Client: The target is putative 2'-deoxynucleoside 5'-phosphate N-hydrolase 1: MKIYFCGSIRGGRQDADLYMRIINQLKAYGEVLTEHVGYISLEETEKIPDKTIHDRDVEWLEKSDVVVAEVTQPSLGVGYEIGRAVAMNKRILCLYRPTTGKSLSAMIRGAQNGSNIEVKNYEEADVPEILKTFFGS

The starting binder is: QRPRSPEERELYRRLFRRLLRLMKEVYGEEMGYIFAYMLRKDTDDVEVLRRVLADWEEEAARRRAAQ

In silico complex, binder last:
Amino acid sequence: MKIYFCGSIRGGRQDADLYMRIINQLKAYGEVLTEHVGYISLEETEKIPDKTIHDRDVEWLEKSDVVVAEVTQPSLGVGYEIGRAVAMNKRILCLYRPTTGKSLSAMIRGAQNGSNIEVKNYEEADVPEILKTFFGS
Amino acid sequence: QRPRSPEERELYRRLFRRLLRLMKEVYGEEMGYIFAYMLRKDTDDVEVLRRVLADWEEEAARRRAAQ
């Protein structure tokens, strides 16, 4: 199973800490596709053209079986990735932390359809059971 | 919305390289790259990079002091 993880760390280190722990748990359910998997040189990341970033991102989305998106930190990029994944009929789990006080866009919350896209309110302690349920169904 | 000047682009690159090094120091090579790439695709705003960089400098300093 190929899992695409997306989220935004523009809010700071605490989100990155959380994402690392989620990604490590996802590895029990499949191969986590991240941009680094296809990248030869880590030191050249800032030089990559925007078109290359976009096209590679879309390619990894297309190859994925499922998408897991942490949507608490507002991000146009994450929203775009979710929109593309919906159009591709991917199975999508969106994870939202209401206790942060950040709002969630109606474009994301309203995308829930009882089928292939779910939006879960969560705290970190819930992640093991949320993932077990999502990947067990 | 104003276009970025050559000076702003160069500042962005300097901040980003420093951030990548700190992310690798804090989380190791693999996770450091993942997070740097996440940020690269999310924003080109220099003020966001400054704020994120300060947060990661504080964490790196804390880890060095604990050794």

Consultant: All structures and binding effects here are computed rather than measured, and may be mistaken.

Client: What does Arg62→His do? In the binder's third helix, Arg62 sits near the target's Arg13, another positive charge.

Consultant: The variant ranks about level with the starting sequence. His62 has no lasting contact with the target, so the like-charge pairing disappears, but it apparently costs little to begin with. Arg62 stays.

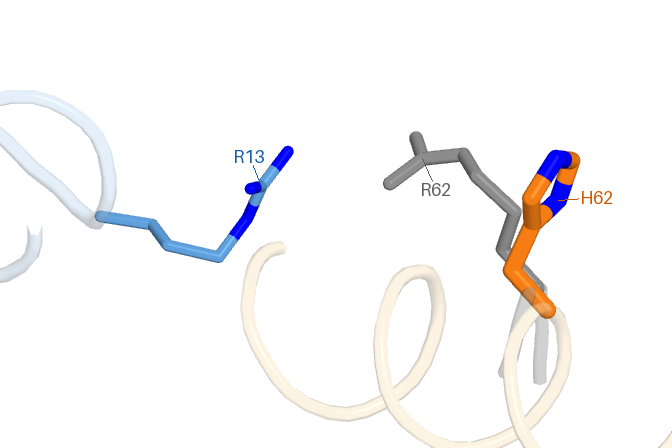
Binder Arg62→His beside target Arg13, with the old side chain gray, the new one orange and target residues blue. Here and below, any dashes link polar atoms that lie close in one sampled model; the text counts only contacts that most of the models share.

Client: And Trp56→Phe, in the same helix? The tryptophan rests against target Arg13 and Ala16.

Consultant: Predicted binding is stronger, and this becomes the parent sequence. Phe56 keeps the contact with Arg13 but not with Ala16. Elsewhere, binder Tyr12 and Phe16 gain packing on target Thr45 and Leu42, while binder Asp55 loses its salt bridge to target Arg13. The smaller ring may let the binder settle differently, though its own contacts don't explain the gain.

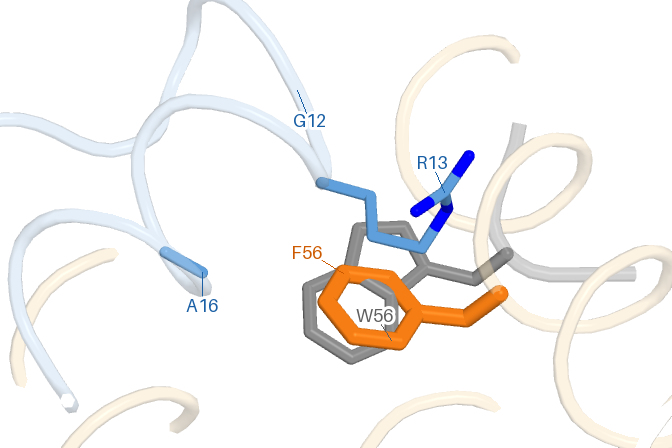
Trp56→Phe with target Gly12, Arg13 and Ala16.

Client: What about Gln1→Leu? That residue is in the binder's opening loop and has no steady hold on the target.

Consultant: The predicted effect is neutral. Leucine finds no stable partner either, and a hydrophobic side chain presumably offers little without a surface to bury against. The parent keeps Gln1.

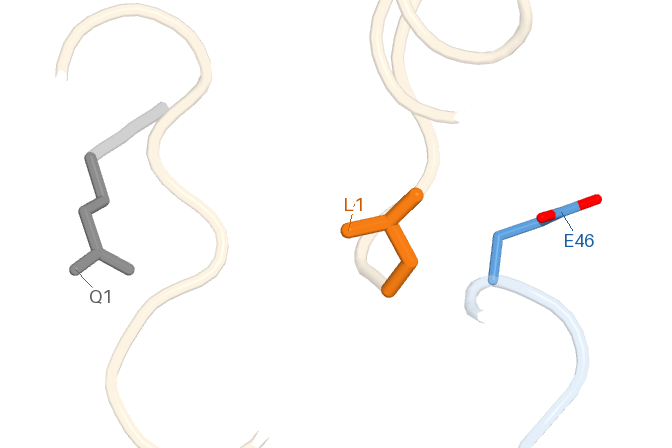
Gln1→Leu and target Glu46, with the old binder laid onto the new pose.

Client: In the third helix, Glu59 packs against target Arg13 and forms a salt bridge with it. How does Glu59→Val fare?

Consultant: It ranks about the same as the parent, so it isn't kept. Val59 still touches Arg13 without the charge pairing, and binder Tyr37 gains a hydrogen bond to target Asp57. Either the salt bridge is worth little or the new contact offsets its loss.

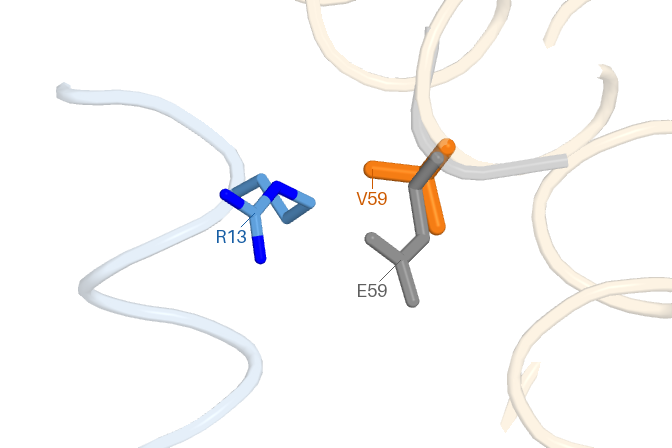
Glu59→Val next to target Arg13.

Client: What happens with Ile34→Tyr, in the second helix? The isoleucine lies against target Thr34 and Glu35.

Consultant: This substitution is expected to enhance affinity, and it joins Phe56 in the parent sequence. Tyr34 packs on target Thr34 and Val37 and hydrogen-bonds to the backbone of Phe5, a strand residue. Its length and hydroxyl probably let it reach a polar partner that isoleucine cannot use. Binder Met31 also gains contact with target Thr34, and binder Tyr37 with Asp57.

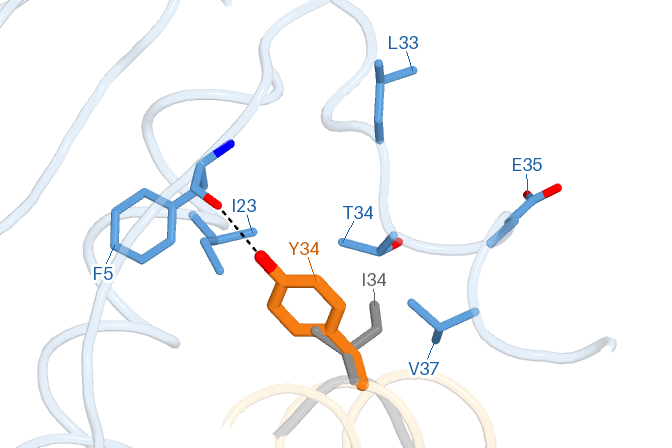
Ile34→Tyr among target Phe5, Ile23, Leu33, Thr34, Glu35 and Val37.

Client: Gly32, also in the second helix, makes no consistent target contact. What does Gly32→Ala give?

Consultant: Much weaker predicted binding, so glycine stays. The new methyl group meets target Leu42, while binder Phe16 loses that leucine and binder Tyr12 loses Thr45. Alanine usually suits a helix better than glycine, so the likely trouble is space: even a methyl may crowd this spot. An added contact need not be an improvement.

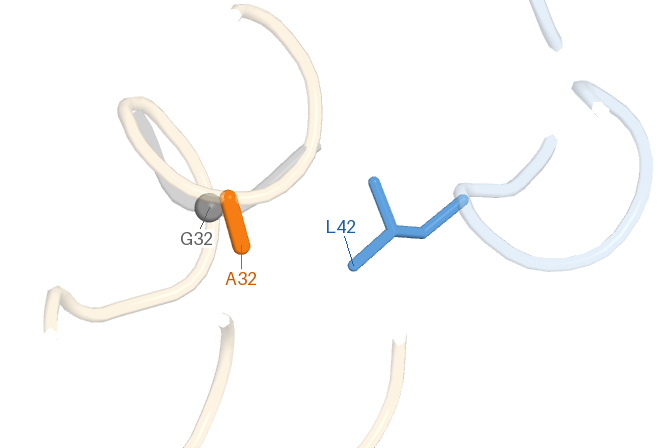
Gly32→Ala beside target Leu42.

Client: How about Asp55→Ser? In the third helix, the aspartate touches target Arg13 and hydrogen-bonds to its backbone.

Consultant: The variant ranks higher, and Ser55 is carried forward with Tyr34 and Phe56. Serine preserves the backbone hydrogen bond and packs against target Gly12 instead of Arg13. The aspartate has no salt bridge in the parent, so a small neutral group may do the same job without the cost of stripping water from a charge.

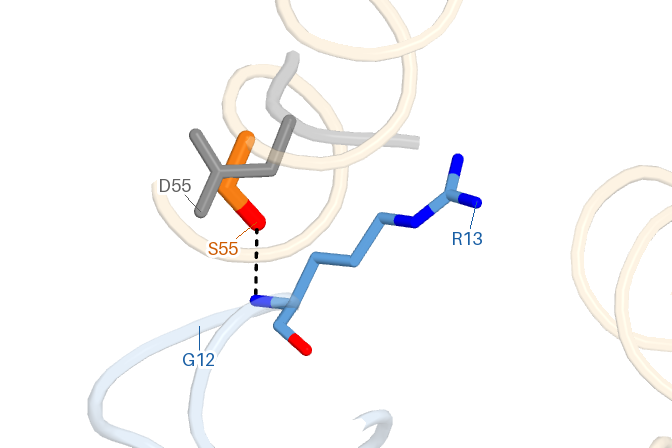
Asp55→Ser with target Gly12 and Arg13.

Client: Arg40 in the second helix hydrogen-bonds to target Thr45 and the Ile48 backbone, pairs with Asp50 and packs on Ile53. What follows from Arg40→Leu?

Consultant: Little change in predicted binding, and the parent stands. Leu40 only packs on Thr45, while binder Tyr34 gains contact with target Ile23 and binder Val52 with Gly12. Those gains may compensate, or the arginine's polar network may contribute less than its appearance suggests.

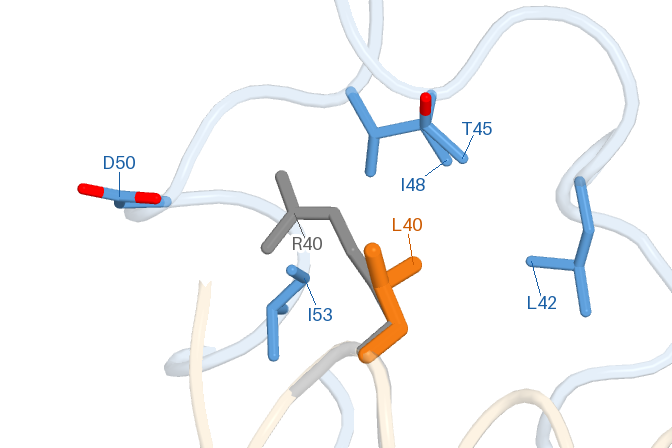
Arg40→Leu near target Leu42, Thr45, Ile48, Asp50 and Ile53.

Client: And Val52→Ala, where the third helix leans on target Arg10?

Consultant: The predicted effect is strongly negative, so valine remains. Ala52 loses Arg10 and merely grazes Gly12. Binder Ser55 also loses its packing on Gly12, and binder Tyr27 its hydrogen bond to the target's Asp17 backbone. Valine's branched side chain probably supports the fit against this loop, filling space that alanine leaves empty.

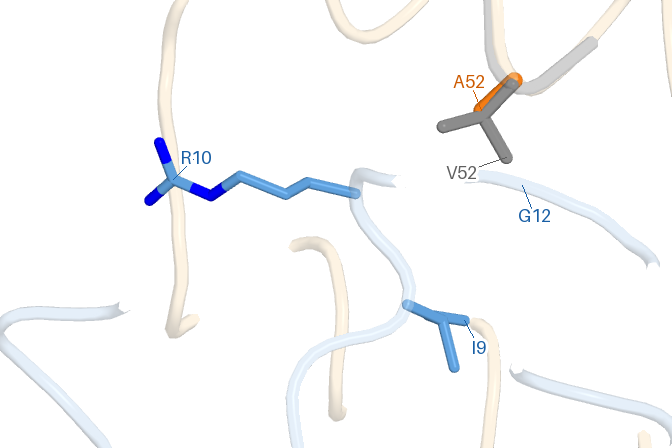
Val52→Ala facing target Ile9, Arg10 and Gly12.

Client: What about Tyr37→Gln? This second-helix ring touches target Val37, Ile40, Leu42, Ile53 and Asp57, and hydrogen-bonds to that aspartate.

Consultant: The ranking hardly moves, and Tyr37 is retained. Gln37 packs only on target Thr45, with other contacts shifting around it, including binder Tyr34 reaching Ile23. The contacts don't explain why giving up so much packing costs so little.

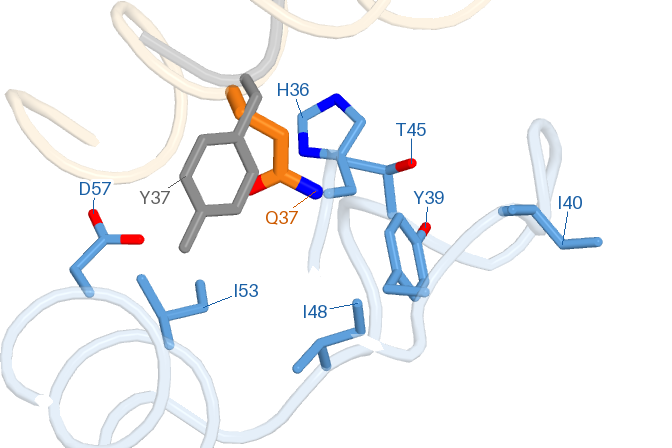
Tyr37→Gln amid target His36, Tyr39, Ile40, Thr45, Ile48, Ile53 and Asp57.

Client: In the first helix, Leu20 rests on target Leu42. What does Leu20→Pro do?

Consultant: It is expected to reduce affinity sharply and is dropped. Pro20 still touches Leu42, but binder Tyr12, Arg13 and Phe16 lose their contacts with target Thr45, Glu44 and Leu42, respectively. Proline lacks the backbone hydrogen that a helix needs, so distortion of the helix is the likely cause.

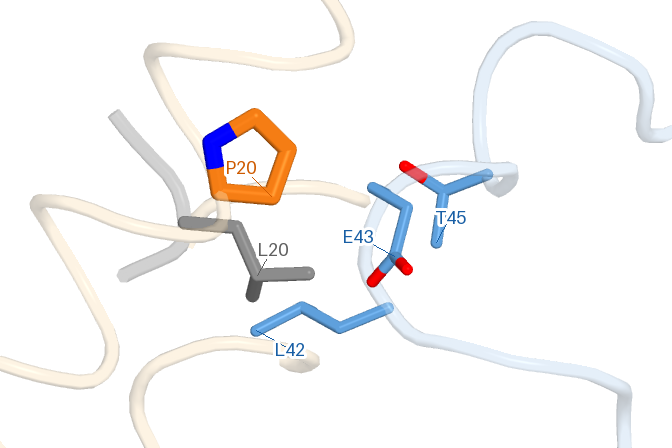
Leu20→Pro with target Leu42, Glu43 and Thr45.

Client: And Arg17→Gln in that helix? The arginine packs on target Glu43, hydrogen-bonds to its backbone and forms a salt bridge with Glu44.

Consultant: Predicted binding is essentially unchanged, and the parent keeps Arg17. Gln17 just brushes Leu42 and Glu43, and binder Arg13 loses its salt bridge to Glu44 too. Charge pairs with this acidic loop seem to add little, perhaps because water competes for them.

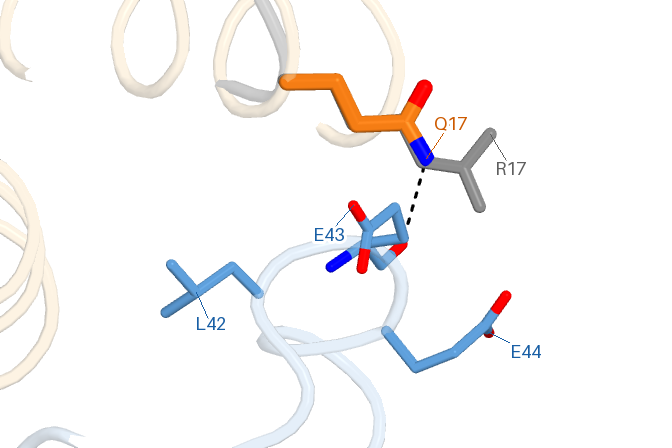
Arg17→Gln beside target Leu42, Glu43 and Glu44.

Client: How does Leu20→Arg compare, again replacing the side chain that lies on target Leu42?

Consultant: It ranks alongside the parent and isn't adopted. Arg20 trades that packing for a salt bridge with target Glu46. Binder Tyr12, Arg13 and Phe16 lose the same contacts as with proline, so those losses alone are unlikely to explain proline's penalty. Arginine is comfortable in a helix, which supports the backbone explanation.

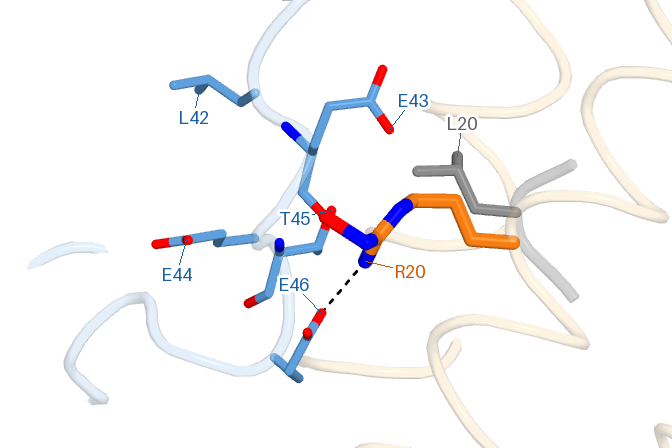
Leu20→Arg along the target stretch from Leu42 to Glu46.

Client: The binder's own Arg13, in the first helix, pairs with target Glu44. What comes of Arg13→Gly?

Consultant: No appreciable predicted effect, so the arginine stays. Gly13 makes only glancing contact with target Glu46, and binder Arg17 now forms a salt bridge with that glutamate. The acidic stretch appears to offer interchangeable partners.

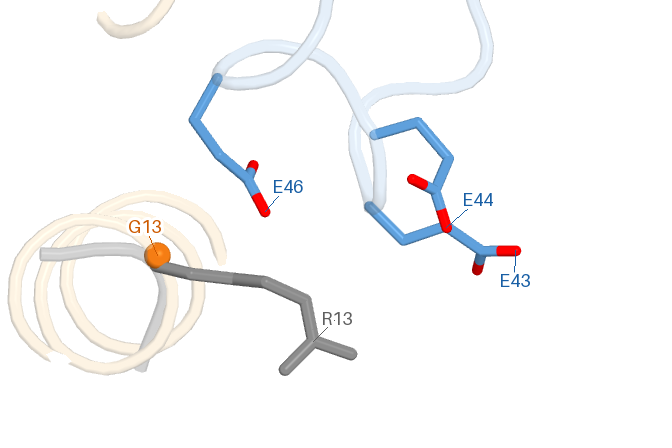
Binder Arg13→Gly near target Glu43, Glu44 and Glu46.

Client: What about Arg40→Asn, replacing the arginine that reaches target Thr45, Ile48, Asp50 and Ile53?

Consultant: This variant also ties with the parent, which is unchanged. Asn40 packs on target Leu42, Lys47 and Ile48, hydrogen-bonds to the Ile48 backbone and uses its own backbone to bond with Lys47. With both leucine and asparagine tolerated, the salt bridge to Asp50 looks dispensable.

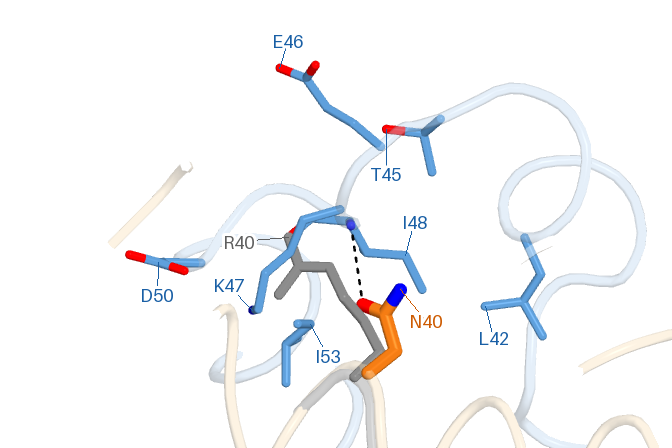
Arg40→Asn among target Leu42, Thr45, Lys47, Ile48, Asp50 and Ile53.

Client: And Asp42→Leu, in the second helix? The aspartate hydrogen-bonds to target Ser8 and Ser75, and holds Arg10 through a salt bridge and a backbone hydrogen bond.

Consultant: Predicted binding is weaker, so Asp42 is kept. Leu42 of the binder only packs on Arg10, and binder Leu39 loses contact with that arginine. Leucine is roughly aspartate's shape but has no polar side-chain atoms, so it probably leaves the serine hydroxyls and the positive charge without a suitable partner.

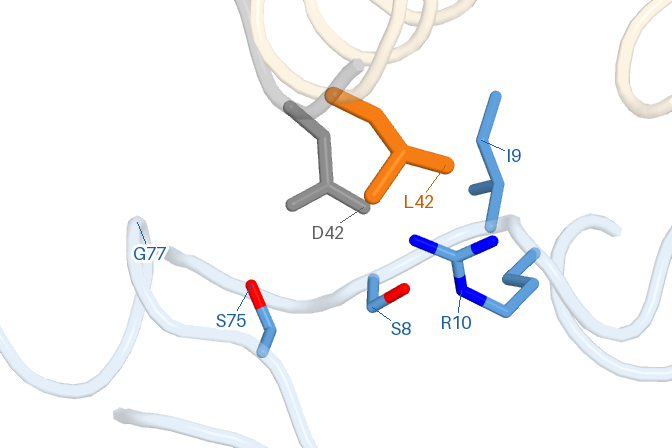
Asp42→Leu with target Ser8, Ile9, Arg10, Ser75 and Gly77.

Client: Which design comes out best overall?

Consultant: The one combining Ile34→Tyr, Asp55→Ser and Trp56→Phe. It ranks far higher than the starting binder, and its interface is predicted with confidence. Its sequence is: QRPRSPEERELYRRLFRRLLRLMKEVYGEEMGYYFAYMLRKDTDDVEVLRRVLASFEEEAARRRAAQ

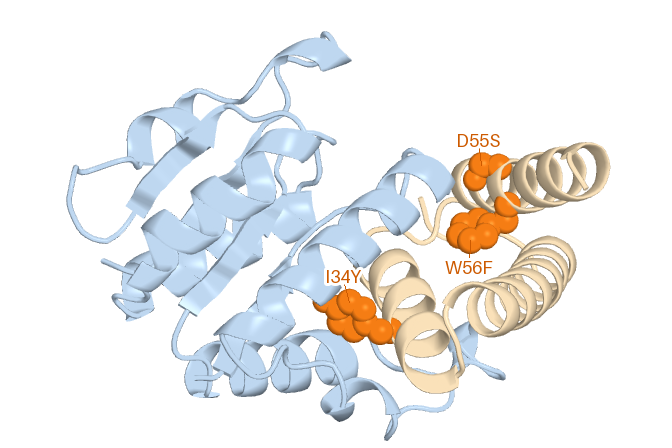
The whole final complex, with the target pale blue, the binder pale orange and the side chains that differ from the start as orange spheres.

Client: So what does this target want from a binder?

Consultant: The predictions favor a second helix combining hydrophobic packing with well-placed polar groups. Binder Met31, Phe35, Met38 and Leu39 cover a patch including target Ile9, Tyr19, Met20 and Ile23, and Lys41 pairs with Asp57 and Glu81, though no variant tests those positions. Tyrosine is favored at binder position 34, reaching the target's Phe5 backbone, and aspartate at 42, facing Ser8, Arg10 and Ser75.

Against the target's Arg10 to Arg13 stretch, the third helix does best with valine's bulk at 52, a small neutral hydrogen-bonding residue at 55 and phenylalanine rather than tryptophan at 56. Binder positions 1, 13, 17, 37, 40, 59 and 62 tolerate the single substitutions tried, without benefit. The changes to avoid, by these predictions, are even a methyl at Gly32, proline at 20, shrinking Val52 and a hydrophobic replacement for Asp42.